The target is a TonB family protein from Citrobacter, possibly a single domain of it, and the binder is a nanobody. Every structure here is modelled, and every effect on binding is a computed estimate rather than a measurement.

Target sequence: MESNQPKLLASAFPTYPYYAVANRIEGFVEVKYDIGSDGRISKVWIMKSEPQHLFDSSVISAMSKWRYEKDKPTRGMTKNIKFKLRHL

Starting nanobody: QVQLQESGGGLVQAGGSLRLSCAASGSISNIEYMGWYRQAPGKEREFVATISSGGSTNYADSVKGRFTISRDNAKNTVYLQMNSLKPEDTAVYYCAVLKADSRNEVILTFYWGQGTQVTVSS

The predicted pose of the binder on its target:
């Protein structure tokens, strides 16, 4: 059985932005992205984020470090990345 | 669990200086931020300063230029040098440590010290 989607081989979590830590803000970023033949993310769209803009750059920075299987270019991947604080 | 030991608070005249220390022990892996918050009577706890694991510092506007945060990684200790103190700096100062505990979500866990009183008289 062969999978049509590339496997994620290496990843990184987004860092929690200092402004969100300082003000104890939680949120999420919903992304759509494409994977190129080199196994790297070739394009990212921010579909929704709350608070608007606050977590976006952290998510994009982390995604730039993700590595997928090569030679399986894929369009329209989606992910919801949630940011949470515990024991406030 | 993380244990935090704060020290360095006290009474000082306006224009004076104090240096706060906070040593972290216990489960200290994956610390992403160390920092200081403060709480004056009848007010919410407010951000003062953070230092990231990579050494990047950030400050509340009200303390920029007067306070300096630093850390000693070997001792897992964070410091707050407070200069040019004003009566409005009077508060209980809390050390905070934020550990990364990410699984399926990006999670930071706050650990708080007991607080140390800083009182600035005019």
């Amino acid at each position: 059985m062969e999978s049509n989607q590339p496997k994620l081989l290496a990843s990184a979590f987004p860092t929690y932005p200092y402004y969100a830590v300082a003000n104890r803000i939680e949120g999420f970023v919903e992304v759509k992205y494409d994977i190129g033949s080199d196994g790297r993310i070739s394009k990212v769209w921010i579909m929704k984020s709350e608070p608007q803009h606050l977590f976006d750059s952290s998510v994009i920075s982390a995604m730039s470090k993700w590595r997928y299987e090569k030679d399986k270019p894929t369009r329209g991947m989606t992910k919801n990345i949630k940011f949470k604080l515990r024991h406030l | 669990q993380v244990q935090l030991q704060e020290s360095g608070g006290g009474l000082v005249q306006a224009g004076g200086s104090l240096r706060l220390s906070c040593a972290a022990s216990g489960s200290i892996s994956n610390i992403e931020y160390m920092g200081w918050y403060r709480q004056a009577p009848g007010k919410e706890r407010e951000f003062v300063a953070t230092i990231s694991s990579g050494g990047s510092t950030n400050y509340a506007d009200s303390v920029k230029g007067r306070f300096t945060i630093s850390r000693d990684n070997a001792k897992n200790t964070v410091y707050l040098q407070m200069n040019s103190l004003k009566p409005e700096d009077t508060a209980v100062y809390y050390c905070a440590v934020l550990k990364a505990d990410s699984r399926n979500e990006v999670i930071l866990t706050f650990y708080w010290g007991q607080g140390t009183q800083v009182t600035v008289s005019s």

Residues are numbered sequentially along each chain, not by an antibody scheme. At the start, the binder's CDR3 loop lies along a target strand, its Val106, Leu108 and Phe110 making backbone hydrogen bonds to target Lys82, Lys84 and Arg86. Binder Tyr33, Tyr37 and Phe47 meet a short target helix bearing Tyr18, Val21 and Ala22. Each trial swaps residues in the best binder so far, called the reference.

What does Asn58Asp/Leu98Phe/Leu108Ile/Phe110Ala do to the starting design? On the target, the old residues touch Tyr18 (from 58), Val21 (98), Tyr16 (108) and Arg24, Leu85 and His87 (110). Binding is predicted to strengthen, and this becomes the reference. Asp58 hydrogen-bonds to target Tyr18, and Phe98 adds target Tyr16. The pose shifts, with CDR3 sliding two residues along the strand: Ile108 now pairs with target Lys82 and Lys84, and Ala110 with Lys84 and Arg86. Ile108 also nestles among target Phe13, Pro14, Tyr16 and Phe83. The new register may bury these hydrophobic groups better, though no swap can be credited alone.

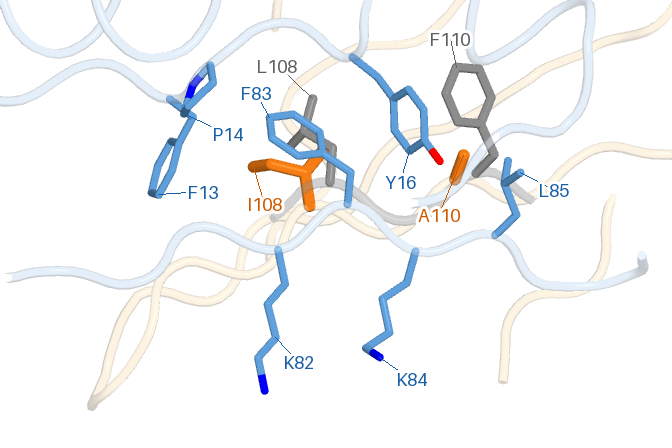
Leu108Ile and Phe110Ala near target Phe13, Tyr16 and Phe83, with the old binder laid onto the new pose, old side chains gray, new ones orange and target residues blue. Each close-up shows one of several predicted models, with close polar atoms joined by dashes; the text counts only contacts that most of the models share.

How does Thr50Pro/Ser102Tyr/Val106Gly/Thr109Val fare? Thr50 touches target Tyr18, Ser102 target Phe13, Val106 target Phe13 and Ile81, and Thr109 target Lys84 and Arg86. It scores far below the reference, with no reliable pose. Proline and glycine both favor strands poorly, which may unsettle the fold or the pairing.

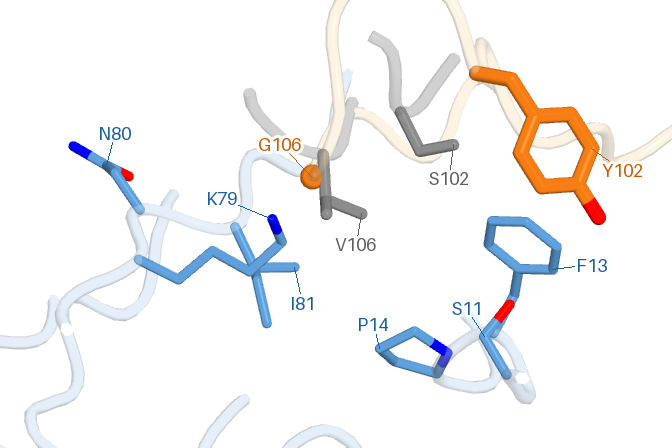
Val106Gly and Ser102Tyr near target Phe13 and Ile81.

What about Glu32Leu/Tyr33Asp in CDR1? Glu32 rests on target Phe13, while Tyr33 hydrogen-bonds to that residue's backbone and touches target Thr15. Computed binding goes up, and both swaps are carried forward. Leu32 keeps the Phe13 contact, and Asp33 only grazes Thr15. A hydrophobic side chain plausibly suits the aromatic ring better than a charged one, and the lost hydrogen bond appears dispensable.

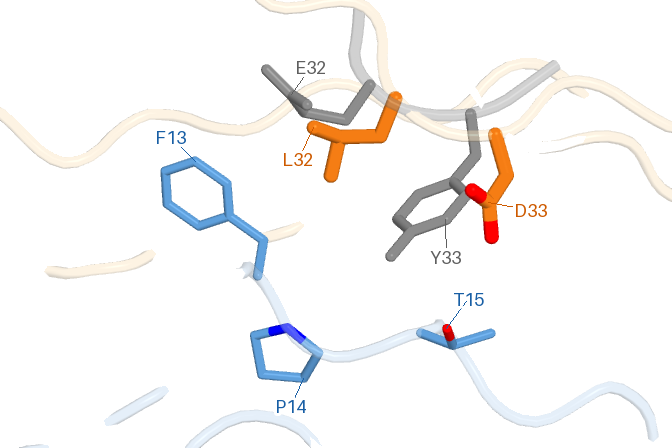
Glu32Leu and Tyr33Asp near target Phe13 and Thr15.

What follows from Val106Thr/Tyr111Arg? Val106 lies against target Phe13 and Ile81, and Tyr111 against target Arg86. The predicted effect is negative. Thr106 keeps valine's contacts but brings a hydroxyl to a hydrophobic spot, while Arg111 leaves Arg86 for target Leu88. Either that polarity or repulsion between the arginines could be responsible.

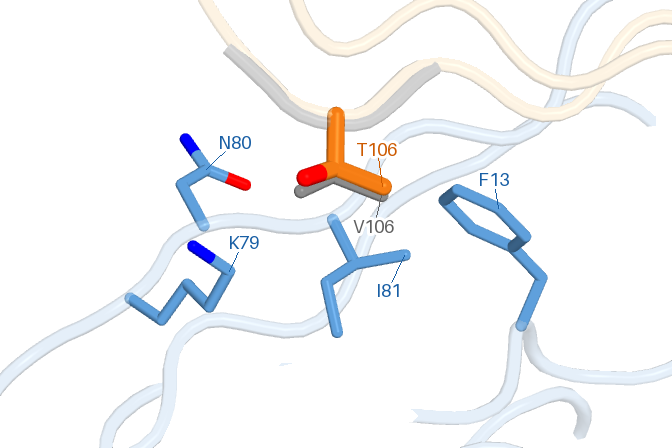
Val106Thr near target Phe13 and Ile81.

How does the loop respond to Ser102Gly/Asn104Asp/Glu105Asp? Ser102 touches target Phe13, Asn104 has no steady partner, and Glu105 forms a salt bridge with target Lys82. Computed binding is about unchanged, so the reference stays. Gly102 loses contact, Asp104 makes a backbone-mediated hydrogen bond with target Lys79, and Asp105 trades the salt bridge for contact with target Asn80. These gains and losses may cancel.

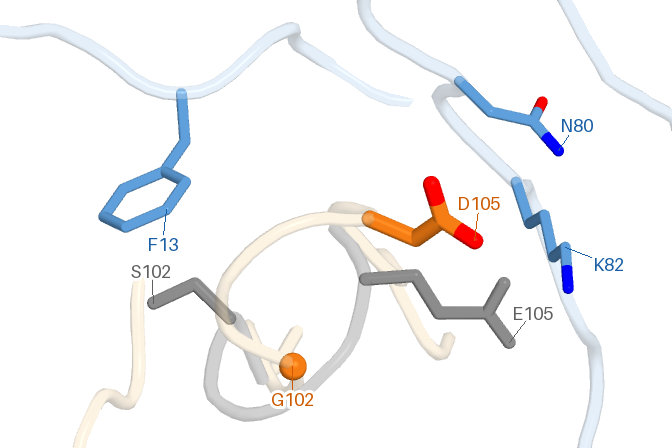
Glu105Asp and Ser102Gly near target Phe13, Asn80 and Lys82.

What happens with Leu32Ile/Ile108Phe/Ala110Pro? Leu32 touches target Phe13, Ile108 fills the hydrophobic patch around target Phe83, and Ala110 meets target Tyr16 and Leu85 while pairing with the strand. The trial is predicted to be very damaging, and no dependable pose emerges. Proline lacks the backbone NH that pairing needs, and Phe108 may crowd the patch.

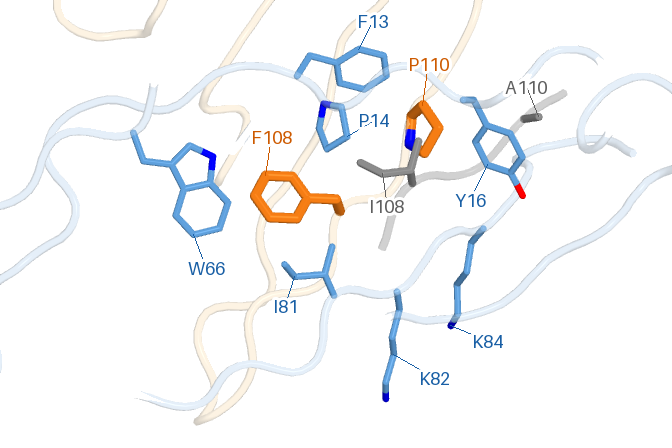
Ile108Phe and Ala110Pro near target Phe13, Tyr16 and Lys84.

Where does Ile28Leu/Asp33Tyr/Asp58Tyr/Ile108Leu lead? Ile28 has no lasting contact, Asp33 grazes target Thr15, Asp58 hydrogen-bonds to target Tyr18, and Ile108 pairs with target Lys82 and Lys84. Computed binding drops sharply. The pose shifts, Leu108 returning to target Lys84 and Arg86 and Tyr33 to the backbone of target Tyr16 and Tyr18. Tyr58 loses the hydrogen bond, and Leu28 remains unengaged. This resembles the starting arrangement, which seems the less favorable one.

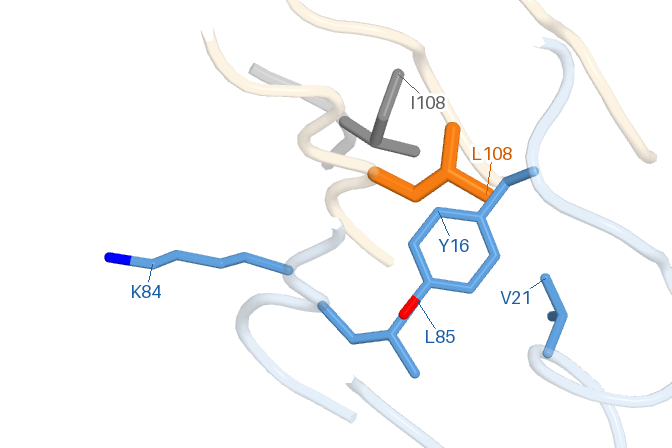
Ile108Leu near target Tyr16, Lys84 and Leu85, with the old binder laid onto the new pose.

And Asn104Asp/Glu105Asp/Ile108Leu? Asn104 is free, Glu105 bridges to target Lys82, and Ile108 touches target Phe13, Pro14, Tyr16 and Phe83. This scores below the reference. Asp104 brushes target Lys79 and Asp105 keeps the bridge, while Leu108 holds the register but exchanges Phe13 and Pro14 for target Thr15. Both aspartates were tolerated alongside Ser102Gly, so suspicion falls on leucine, which favors strands less than isoleucine does.

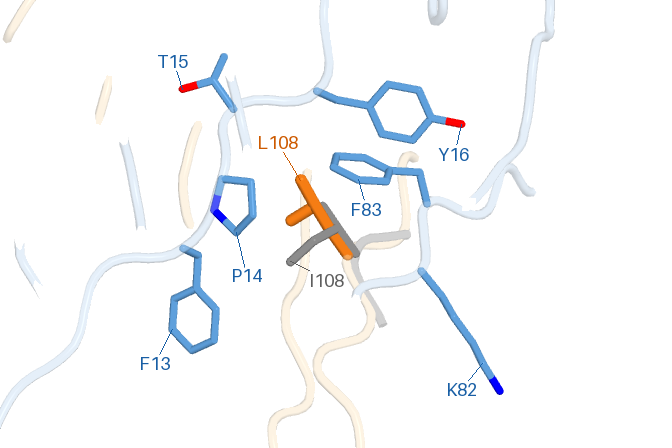
Ile108Leu near target Phe13, Pro14, Thr15 and Phe83.

What comes of Leu32Tyr/Val106Phe/Ile107Leu? Leu32 and Val106 both touch target Phe13, Val106 also meets target Ile81, and Ile107 lies on target Lys82 and Lys84. The swaps are predicted to be tolerated, without displacing the reference. Tyr32 adds a hydrogen bond to the backbone of target Pro14, Phe106 extends to target Trp66 and Lys79, and Leu107 keeps the same partners. There appears to be room for rings here, but the added contacts bring no net benefit.

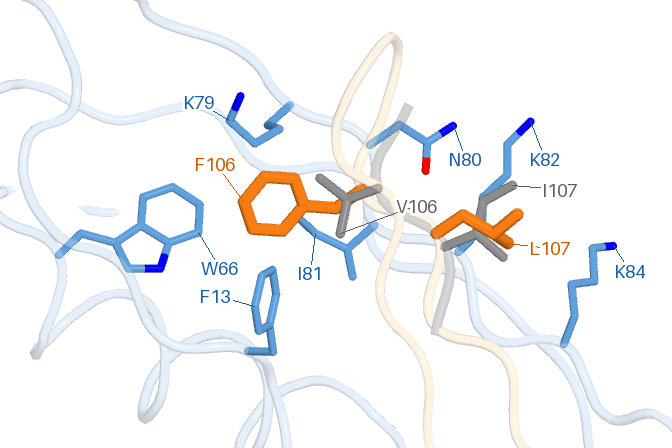
Val106Phe and Ile107Leu near target Trp66, Ile81, Lys82 and Lys84.

How does Leu32Phe/Arg103Gly/Glu105Asp compare? Leu32 sits on target Phe13, Arg103 has no stable contact, and Glu105 bridges to target Lys82. The predicted effect is positive, making this the new reference. Phe32 stays on Phe13, Gly103 skims target Lys79, and Asp105 keeps the bridge while touching target Asn80. Aromatic packing may help, as may removing a positive charge near the target's lysines.

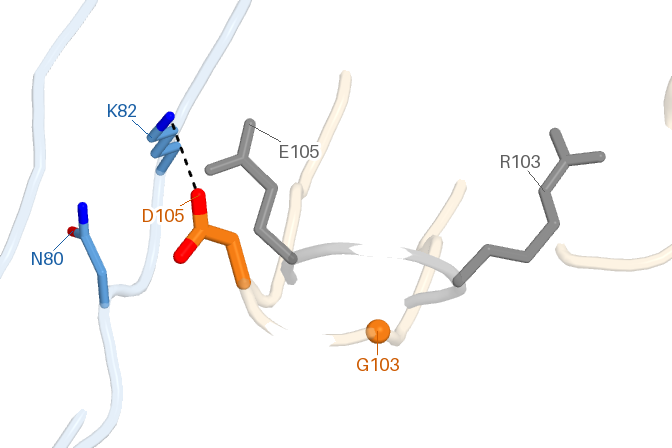
Glu105Asp and Arg103Gly, with target Asn80 and Lys82.

What is the effect of Phe32Leu/Thr109Ala/Ala110Ser? Phe32 touches target Phe13, Thr109 target Lys84, and Ala110 target Tyr16 and Leu85. Binding is predicted to weaken greatly. Leu32 still meets Phe13, and Ala109 turns to target Arg86. Ser110 keeps the backbone bonds but loses alanine's packing, and binder Trp112 loses its backbone bond to Arg86. A polar residue at 110 and a poorer strand former at 109 may loosen this end of the pairing.

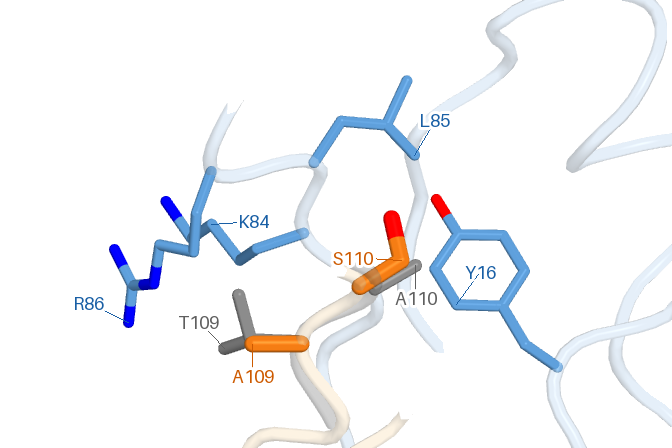
Ala110Ser and Thr109Ala near target Tyr16, Lys84, Leu85 and Arg86.

What does Phe98Ile/Asp105Glu/Ile107Glu bring? Phe98 spans target Tyr16 and Val21, Asp105 bridges to target Lys82, and Ile107 rests on target Lys84. Computed binding goes down. Glu105 and Glu107 form salt bridges with Lys82 and Lys84 respectively, but Ile98 no longer reaches Val21, and binder Tyr111 and Trp112 lose links to target Leu88. An extra exposed charge pair probably cannot repay those losses.

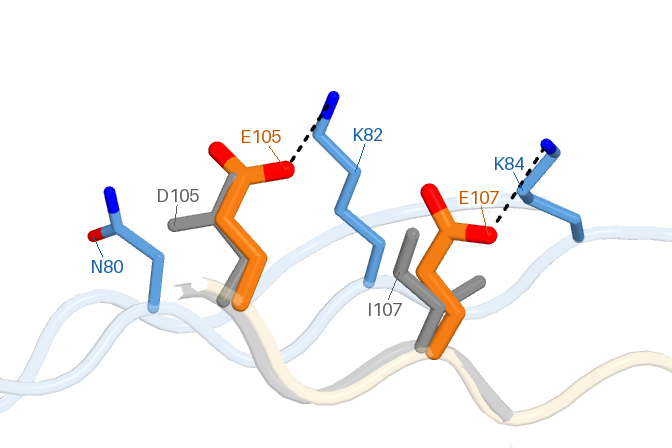
Asp105Glu and Ile107Glu near target Lys82 and Lys84.

How about Asp33Tyr/Ile108Leu? Asp33 is at the fringe of target Thr15, and Ile108 touches target Phe13, Pro14 and Phe83. The pair is predicted to be damaging. Tyr33 gains packing on Thr15 and a hydrogen bond to the backbone of target Tyr16, while Leu108 loses Phe13. Leucine's shape again looks a poorer fit, though tyrosine may contribute.

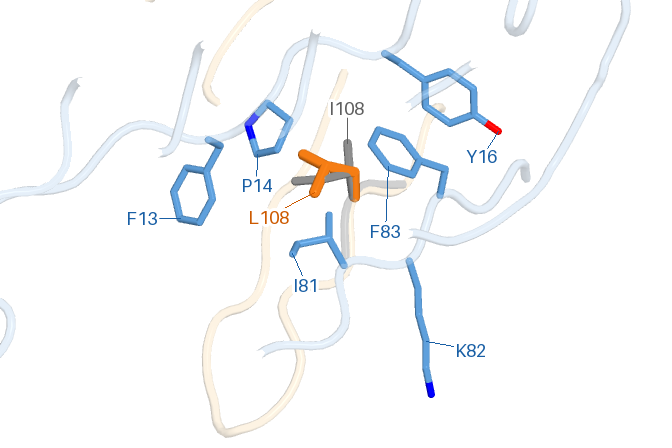
Ile108Leu near target Phe13, Pro14 and Phe83.

What changes with Ala100Trp/Asp105Gln? Ala100 touches target Phe13, and Asp105 meets target Asn80 and Lys82. The result scores below the reference. Gln105 replaces the Lys82 salt bridge with a hydrogen bond. Trp100 lies on Phe13, which binder Ile108 no longer reaches, so the large ring may intrude. Lost charge could also matter, although an earlier trial gave up that bridge at no net cost.

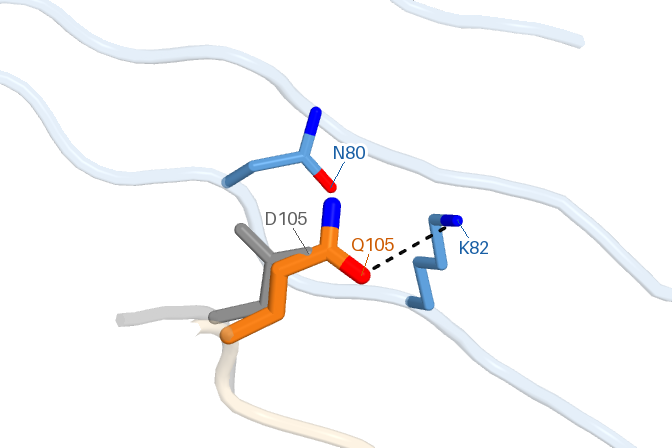
Asp105Gln near target Asn80 and Lys82.

What does the binder make of Ala100Leu/Asn104Trp/Ile108Val/Ala110Gln? Ala100 and Ile108 touch target Phe13, Asn104 grazes target Lys79, and Ala110 sits against target Tyr16 and Leu85. The predicted effect is strongly negative, and the pose is too uncertain to read. A long, polar glutamine in alanine's hydrophobic site is one plausible cause.

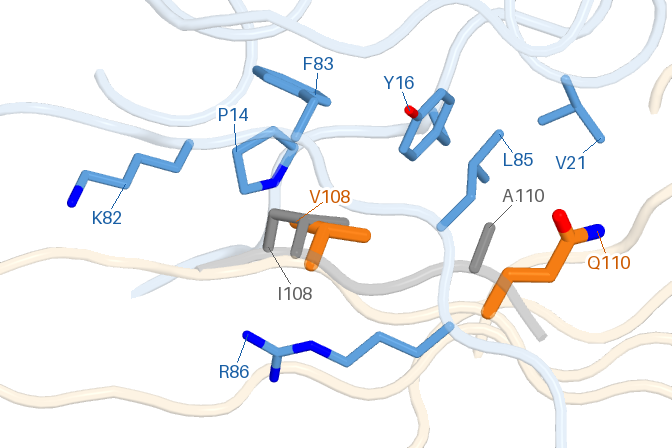
Ile108Val and Ala110Gln near target Tyr16, Phe83 and Leu85.

How does Asp33Glu/Ile108Val/Tyr111Leu turn out? Asp33 skims target Thr15, Ile108 meets target Phe13, Pro14 and Phe83, and Tyr111 lies on target Arg86 and Leu88. It scores about level with the reference, which is retained. Glu33 and Leu111 keep the same partners, and Val108 loses only Phe13. Valine branches next to the backbone as isoleucine does, suggesting that this shape matters more than reaching Phe13.

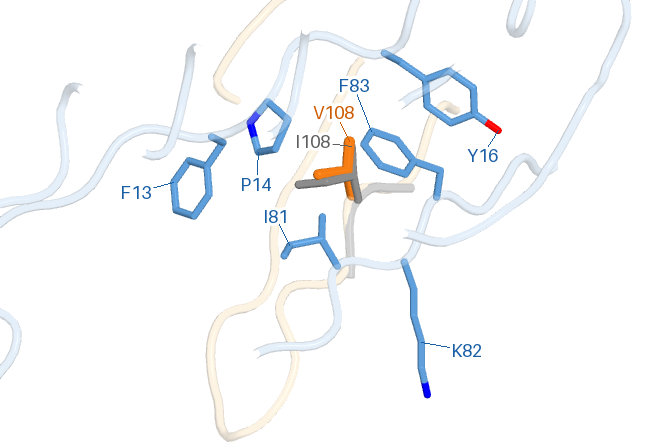
Ile108Val near target Phe13, Pro14 and Phe83.

What of Phe32Asp/Asp33Arg/Ser102Ala/Gly103Pro? Phe32 packs against target Phe13, while the others lightly touch target Thr15, Phe13 and Lys79 respectively. Binding is predicted to weaken. Asp32 hardly reaches Phe13, Ala102 settles against it, and Arg33 and Pro103 remain marginal. Losing hydrophobic cover at 32 is a likely cost.

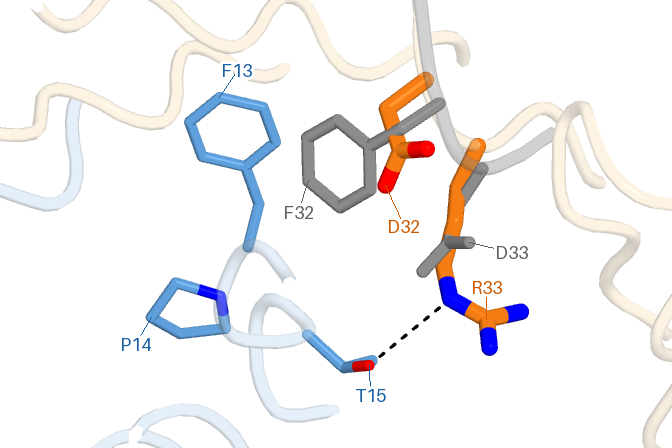
Phe32Asp and Asp33Arg near target Phe13 and Thr15.

What results from Phe32Glu/Asp33Tyr/Ile108Leu/Ala110Phe? Phe32 and Ile108 touch target Phe13, Asp33 grazes target Thr15, and Ala110 meets target Tyr16 and Leu85. With these starting residues restored, computed binding falls steeply. Glu32 stays on Phe13, Tyr33 packs against Thr15, and Leu108 adds target Ile81. Phe110 reaches target Val21, but binder Phe98, Tyr37 and Thr50 each lose a contact with the helix. The bulky ring may wedge the helix away.

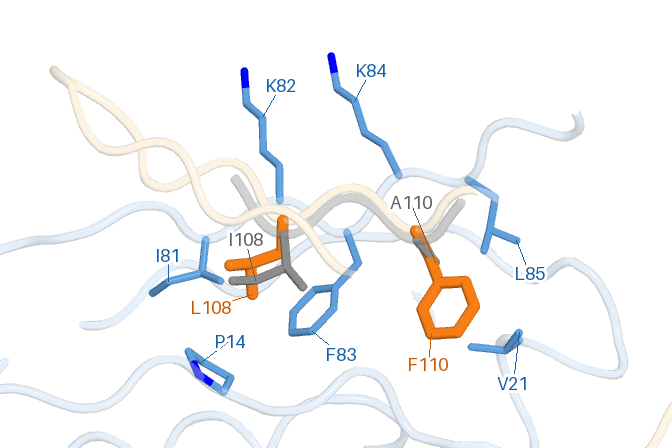
Ile108Leu and Ala110Phe near target Val21, Phe83 and Leu85.

Which design comes out best? It is the reference established by Leu32Phe/Arg103Gly/Glu105Asp, which also carries Tyr33Asp/Asn58Asp/Leu98Phe/Leu108Ile/Phe110Ala. It scores far above the start and has a confidently modelled interface.

Final nanobody: QVQLQESGGGLVQAGGSLRLSCAASGSISNIFDMGWYRQAPGKEREFVATISSGGSTDYADSVKGRFTISRDNAKNTVYLQMNSLKPEDTAVYYCAVFKADSGNDVIITAYWGQGTQVTVSS

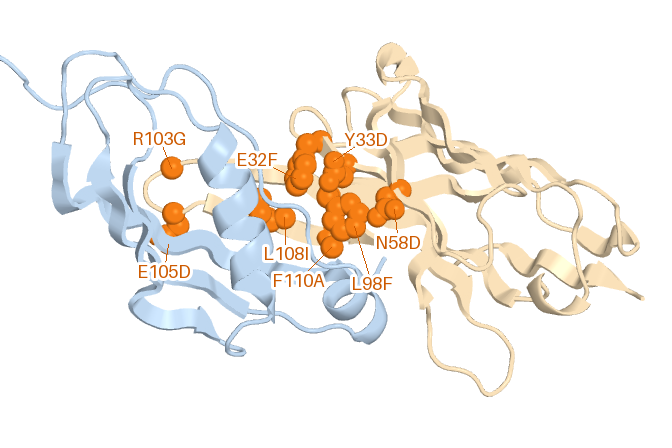
The whole final complex, with the target pale blue, the binder pale orange and side chains that differ from the start as orange spheres.

What does this target want from a binder? The predictions favor backbone pairing between binder positions 106, 108, 110 and 112 and the target stretch from Asn80 to Leu88. They favor a hydrophobic residue at 106, isoleucine or perhaps valine at 108 against target Pro14 and Phe83, and a small alanine at 110 against target Tyr16 and Leu85. Around this strand, the preferred design covers target Phe13 with Phe32, spans target Tyr16 and Val21 with Phe98, and hydrogen-bonds to target Tyr18 with Asp58. Acidic residues fit at 33 and at 105, the latter beside target Lys82.

Since the swaps come in groups, what to avoid is an inference. The predictions disfavor proline or glycine in the pairing strand, leucine at 108, polar or bulky residues at 110, charge at 32, and extra salt bridges gained at the expense of hydrophobic packing.